# Side-chain swaps in a minibinder against a carrier domain-containing protein

A leucine set among acidic residues marks the binding site on the target, a carrier domain-containing protein from the FCB group of bacteria. All complex structures here were predicted, and effects on binding were assessed from their computed interfaces rather than measured.

Target sequence: MATGTWEKLRMLVSKQFSIHQRHIKPDTNIYADLGADELDILNLSIRVEETFNIHIPNEKLATLRGRAEGIVALIATLSCEQRPARTLGTLNSQGK

Starting minibinder: SGLFKKNGPALIREIRSIAQADDMPGLKRLVGRKAKTPADPPELLLKILEIMREVAAERKAAN

Backbone model:
Amino acid sequence: MATGTWEKLRMLVSKQFSIHQRHIKPDTNIYADLGADELDILNLSIRVEETFNIHIPNEKLATLRGRAEGIVALIATLSCEQRPARTLGTLNSQGK
Amino acid sequence: SGLFKKNGPALIREIRSIAQADDMPGLKRLVGRKAKTPADPPELLLKILEIMREVAAERKAAN
């Protein structure tokens, strides 16, 4: 797991919910522990997309209601799937 | 869906203005006024998300 991903996510959550980073742990539940509402989840998704240069499909937004470590895993998965890799550049002409 | 039928353009402009100002308290107040039943939230939330993504993209392109 990328340590930088966790630290960046923790800073985003700390800023948005106005809580110290020390209170945000891998098992912290954004919805249940931080009292996030529907709009907070949407705003967090935008900040994550901007920070990590990814797109979060609407059907994956529910992940942001859960534990912080689950969000890190989602970011890692999407970053890998959406990364412009050198080998993928060779295959772009095939419409994939 | 009736929420956007009569007041759609004005509501969209208001949501966009709030998003551009990064005013989450204002957005929560607006939603509290407009989303009076559970049947309204999915359409409204999806439109808000669409607008927020547009504003974020505009912010990135301008800088």

The 63-residue binder faced the target with its second and third helices, surrounding that leucine, Leu39, and extending along target Leu42 and Ile46. Each step made one or more swaps in the working design, the best binder found up to that point.

## 1. Met52 to Phe, Ala56 to Tyr

In the binder's third helix, Met52 lay against target Leu42, Asn43 and Ile46, and Ala56 against Glu50. Making both aromatic brought a large predicted loss. Each new ring touched only target Ile46, and neighboring contacts shifted, with binder Ile48 moving from target Leu39 to Leu42. One or both rings were probably too bulky for the original packing.

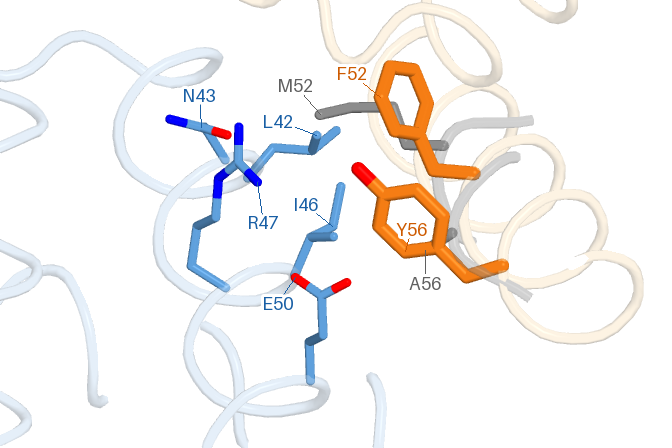
Met52 to Phe and Ala56 to Tyr, with old side chains gray, new ones orange, and target Leu42, Asn43, Ile46, Arg47 and Glu50 blue. Each close-up shows one of several predicted models, with close polar atoms joined by dashes; only those that persist from model to model count as bonds in the text.

## 2. Met52 to Tyr, Arg53 to Phe

Binder Met52 changed along with Arg53, which touched target Ile46, formed a salt bridge with Glu49, and hydrogen-bonded to Asn58 and the Ile56 backbone. Predicted binding was far weaker. The binder could not be placed reliably. Phenylalanine cannot reproduce arginine's polar bonds, and tyrosine may have crowded the interface, but their effects were not separated.

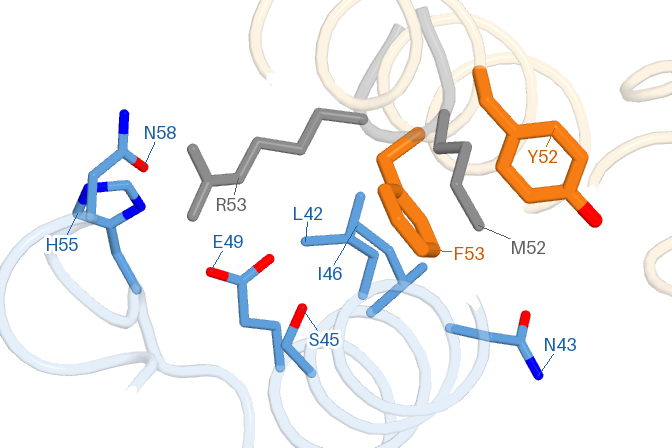
Met52 to Tyr and Arg53 to Phe, overlaid on the earlier pose near target Leu42, Ile46, Glu49 and Asn58.

## 3. Pro38 to Glu

Binder Pro38, in the third helix, had no persistent contact with the target. Its replacement was computed to be favorable, and Glu38 entered the working design. The glutamate found no steady partner either, so contacts did not explain the gain. An effect on the binder's local backbone was possible.

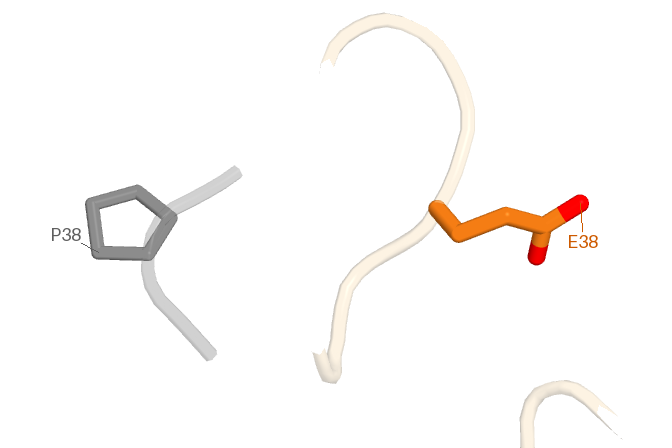
Pro38 to Glu, with the old binder overlaid on the new pose and no target residue close enough to draw.

## 4. Pro41 to Arg, Asn63 to Gln

Neither Pro41, in the binder's third helix, nor the terminal Asn63 consistently touched the target. The pair of swaps gave a predicted gain, and both were kept. Arg41 formed a salt bridge with target Glu38, whereas Gln63 remained free. Adding a positive charge beside the target's acidic stretch was the likelier cause, although it was not tested alone.

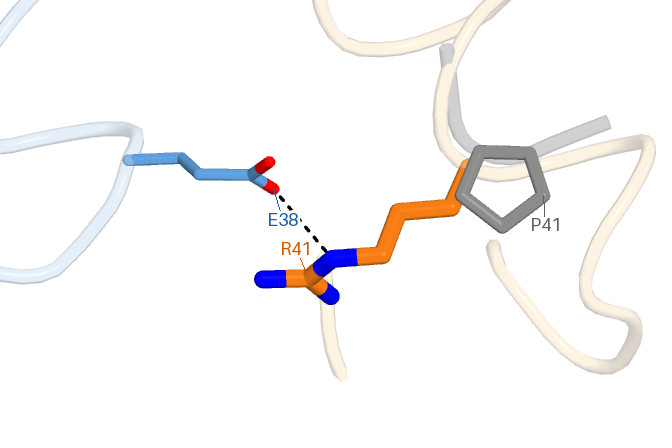
Pro41 to Arg beside target Glu38.

## 5. Asp22 to Tyr, Ile48 to Ser

Asp22, in a binder loop, paired with target Arg47, while Ile48 in the third helix rested on target Leu39. With these swaps, predicted binding was weaker. Tyr22 lay against Arg47 without a salt bridge, and Ser48 had no steady contact. Binder Met52 also lost target Leu42, though binder Leu49 reached Ile46. The missing charge pair, the thinner hydrophobic cover, or both could have been responsible.

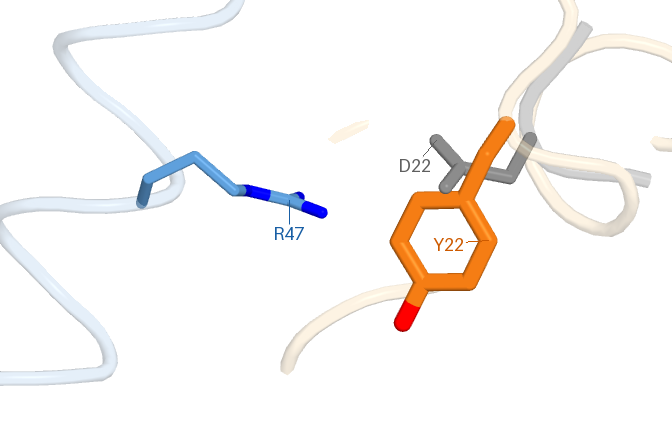
Asp22 to Tyr beside target Arg47.

## 6. Leu46 to Met

Leu46, in the binder's third helix, only grazed target Asn58. Methionine left predicted binding essentially unchanged and was not adopted at this step. It brushed Asn58 just as lightly, suggesting that this peripheral position accepted either hydrophobic side chain.

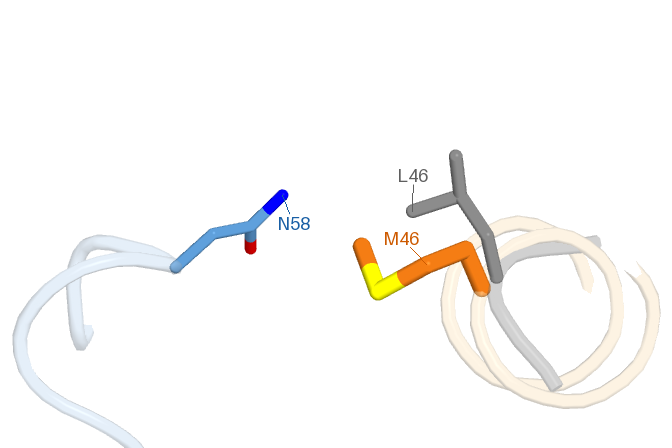
Leu46 to Met near target Asn58.

## 7. Ile12 to Val, Gly32 to Pro

Binder Ile12 and Gly32, in the first and second helices, lacked stable target contacts. The swaps were computed to be about neutral, and the working design stayed as it was. Neither new residue engaged the target. Proline often disrupts helices, but no net cost was apparent in this pair.

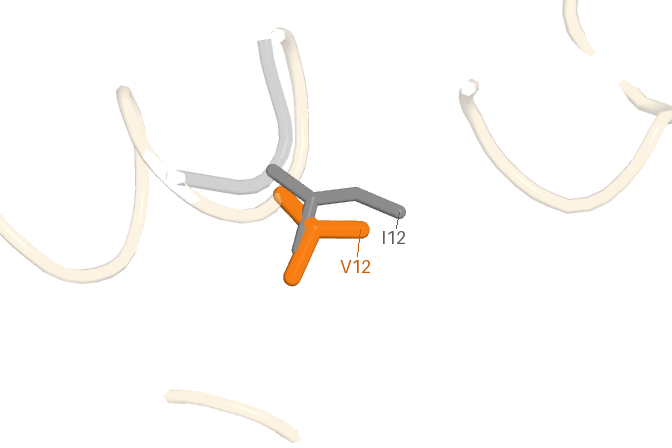
Ile12 to Val, with no target residue near enough to show.

## 8. Leu27 to Ile, Lys28 to His, Leu45 to His

Binder Leu27 and Lys28, in the second helix, and Leu45, in the third, all touched target Leu39. Lys28 also formed salt bridges with target Asp37 and Asp40, and Leu45 met target Glu38 and Leu42. A large predicted loss followed the triple swap.

Ile27 still touched Leu39, as did His28, but a hydrogen bond to Asp37 replaced the salt bridges. His45 no longer reached Leu42. Binder Arg41, Ile48 and Met52 also lost their respective contacts with target Glu38, Leu39 and Leu42. Histidine, polar and mostly neutral, probably substituted poorly for lysine's charge or leucine's hydrophobic surface.

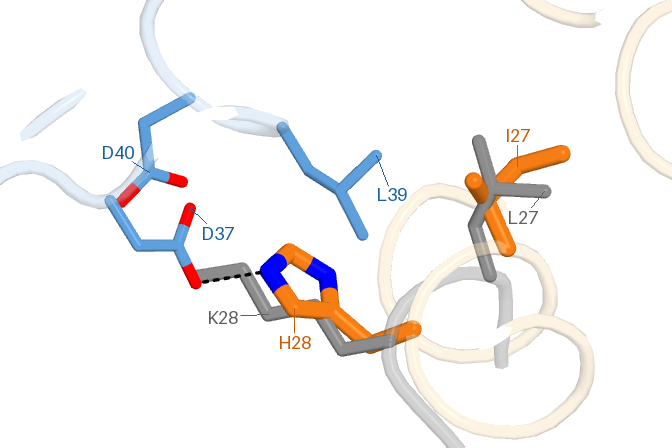
Leu27 to Ile and Lys28 to His near target Asp37, Leu39 and Asp40.

## 9. Lys28 to Glu, Arg41 to Gly, Leu45 to Asp

Binder Lys28 and Arg41 paired with the target's acidic stretch, and Leu45 covered the adjacent target leucines. This combination was computed to be strongly unfavorable. No dependable binding arrangement emerged. Removing positive charges and introducing carboxylates near target Asp37, Glu38 and Asp40 probably turned attraction into repulsion.

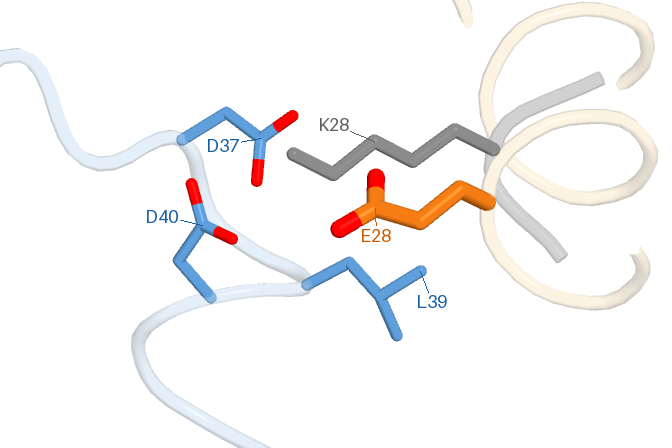
Lys28 to Glu near target Asp37, Leu39 and Asp40.

## 10. Leu27 to Glu, Lys28 to Arg

Both binder residues bordered target Leu39, with Lys28 also bridging to the flanking aspartates. Predicted binding became much weaker, and the binder's position was uncertain. Because arginine preserves the positive charge, the more plausible problem was a glutamate placed against a leucine in acidic surroundings, though neither swap was isolated.

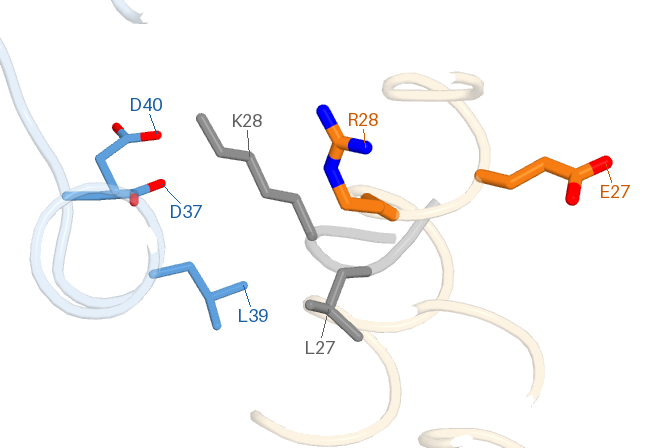
Leu27 to Glu and Lys28 to Arg, superimposed on the earlier pose beside target Asp37, Leu39 and Asp40.

## 11. Leu49 to Ile

Leu49, in the binder's third helix, sat against target Leu42. Exchanging it for its isomer produced a predicted loss. Ile49 kept Leu42 and added target Ile46, and binder Arg53 gained contact with target His55, so the contacts did not account for the result. Leucine's shape may simply have fitted better, and branching next to the backbone makes isoleucine less suited to a helix.

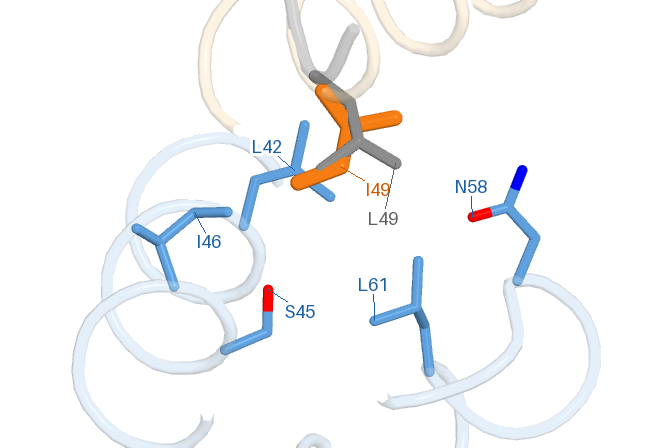
Leu49 to Ile among target Leu42, Ser45, Ile46, Asn58 and Leu61.

## 12. Lys28 to Arg, Leu45 to Val, Arg53 to Asn

These binder positions spanned the site, with Lys28 at target Asp37 and Asp40, Leu45 over Leu39 and Leu42, and Arg53 at Glu49, Ile56 and Asn58. The result was a large predicted loss, with no trustworthy model of the complex. Valine and asparagine are shorter than the residues they replaced and may have fallen short of their partners. The individual contributions remained unresolved.

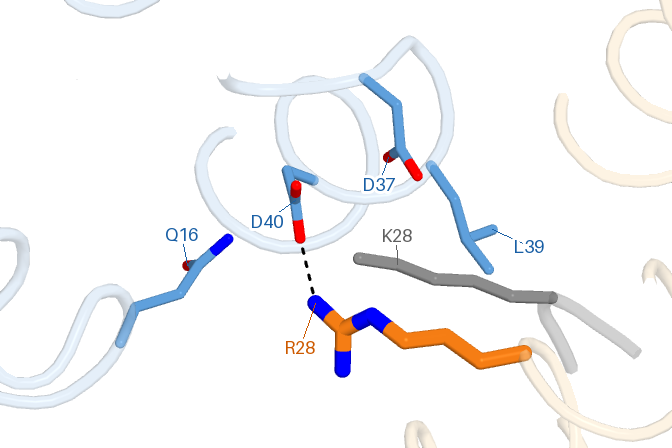
Lys28 to Arg near target Gln16, Asp37, Leu39 and Asp40.

## 13. Leu49 to Trp

Binder Leu49, whose partner was target Leu42, was replaced by a much larger residue. The swap was computed to be unfavorable. Trp49 spread across target Leu42, Ser45, Ile46, Ile56, Asn58 and Leu61 and hydrogen-bonded to Ser45, while binder Arg53 lost its hydrogen bond to Asn58. The ring may have intruded on that polar network. As in step 11, touching more of the target did not improve the prediction.

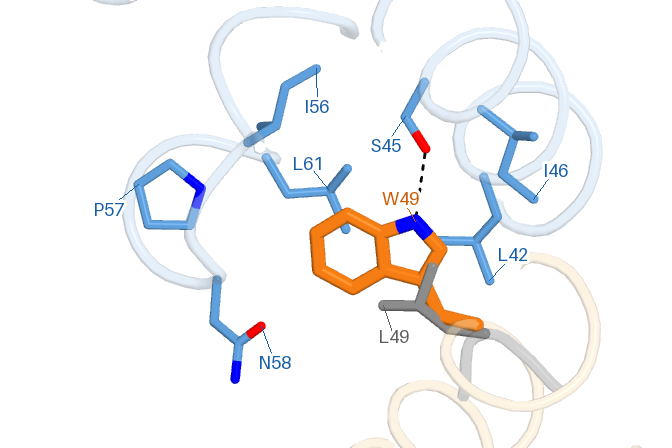
Leu49 to Trp among target Leu42, Ser45, Ile46, Ile56, Asn58 and Leu61.

## 14. Lys28 to Trp, Arg53 to Met

Binder Lys28 and Arg53 made salt bridges at opposite ends of the site, the former with target Asp37 and Asp40 and the latter with Glu49. Predicted binding was far weaker after both were swapped. The variant had no well-defined placement, plausibly because uncharged replacements could not supply the charge pairs that oriented the binder.

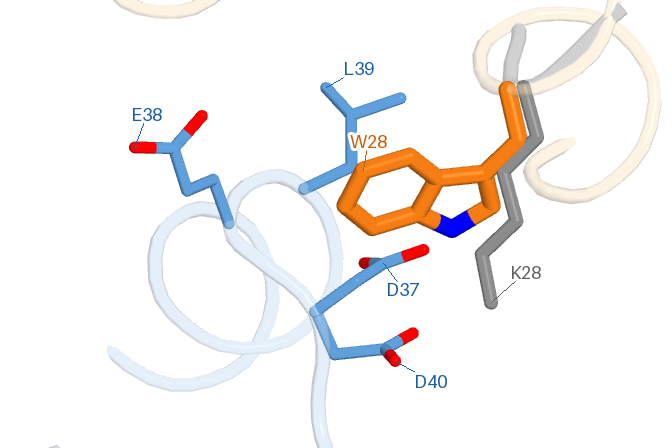
Lys28 to Trp, overlaid on the earlier pose beside target Asp37, Glu38, Leu39 and Asp40.

## 15. Leu27 to Asn, Leu49 to Ile, Ala56 to Asp

Binder Leu27, Leu49 and Ala56 contacted target Leu39, Leu42 and Glu50, respectively. Together the swaps caused a large predicted loss. The binder adopted a different pose, in which Ile49 touched target Leu42 and Asn58, while Asn27 and Asp56 had no lasting partners. Ile49 had already been unfavorable alone. Lost hydrophobic contact with Leu39 and repulsion from Glu50 may have added to its cost.

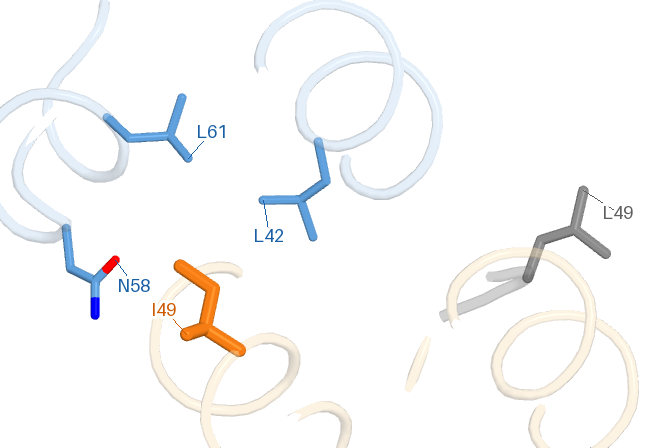
Leu49 to Ile near target Leu42, Asn58 and Leu61, with the old binder superimposed on the new pose.

## 16. Lys28 to Arg, Leu49 to Met

Binder Lys28 engaged target Asp37, Leu39 and Asp40, and Leu49 leaned on target Leu42. These conservative swaps were computed to be unfavorable. Arg28 preserved the lysine's contacts, and Met49 extended from Leu42 to target Ile46 and Leu61, but binder Val31 lost touch with Leu39. Either the bulkier arginine or the more flexible methionine could have disturbed the fit.

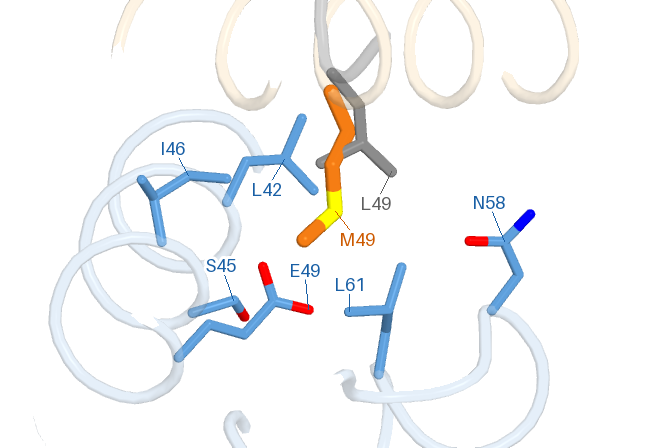
Leu49 to Met near target Leu42, Ile46 and Leu61.

## 17. Gly2 to Asn, Ala19 to Val, Leu46 to Met

Binder Gly2, in the opening loop, and Ala19, in the first helix, had no regular target partners, while Leu46 skimmed target Asn58. Predicted binding was stronger, and all three swaps were retained. Their contacts were essentially unchanged and offered no explanation. Since Met46 alone had been neutral, the gain probably involved Asn2, Val19 or the combination, perhaps through the binder's own fold.

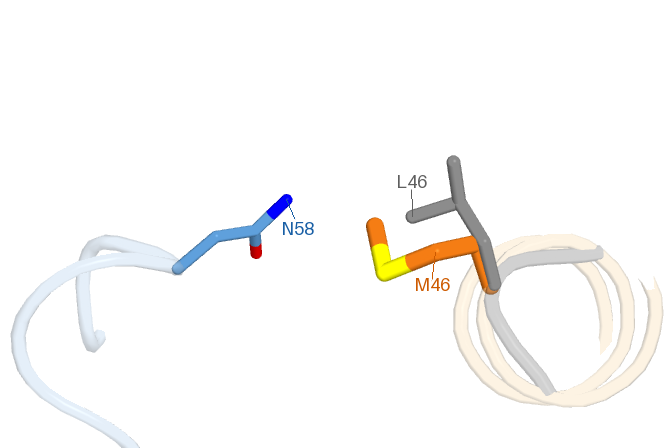
Leu46 to Met beside target Asn58.

## The resulting design and what the target favors

The best design came from step 17 and represented a large predicted gain over the start. It carried Gly2 to Asn, Ala19 to Val, Pro38 to Glu, Pro41 to Arg, Leu46 to Met and Asn63 to Gln, and its interface was modelled with confidence.

Final sequence: SNLFKKNGPALIREIRSIVQADDMPGLKRLVGRKAKTEADRPELLMKILEIMREVAAERKAAQ

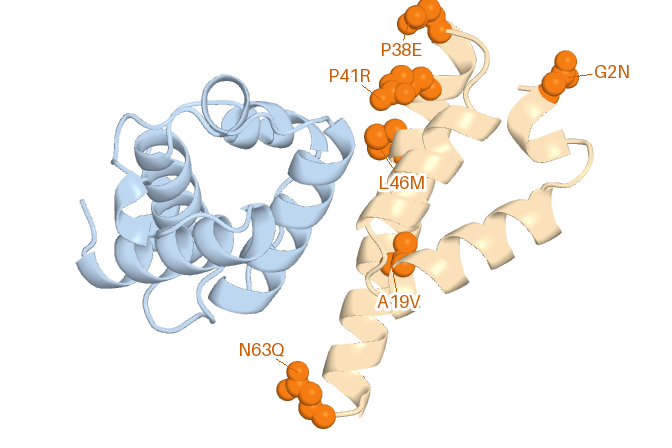
The final complex, with the target pale blue, the binder pale orange and side chains that differ from the start as orange spheres.

The predictions favored a closely fitted, nonaromatic hydrophobic center. Binder Met24, Leu27, Val31, Leu45 and Ile48 enclosed target Leu39, while binder Leu45, Leu49 and Met52 covered target Leu42, with Met52 continuing to Asn43 and Ile46. Leucine was preferred at binder position 49, and the small Ala56 sat against target Glu50.

Around that center, the predictions favored complementary charges: binder Lys28 for target Asp37 and Asp40, Arg41 for target Glu38, Asp22 for target Arg47, and Arg53 for target Glu49, with hydrogen bonds to the nearby Asn58 and Ile56 backbone. Every gain left the central residues intact and came from swaps at the rim or away from the interface.

Designs were predicted to fare worse with polar residues at binder positions 27, 45 or 48, aromatic rings at 49, 52 or 56, or loss of positive charge at 28 or 53. Except at position 49, these cautions rested on combined swaps. Overall, the predictions favored preserving shape and charge pairing over adding contacts with larger side chains.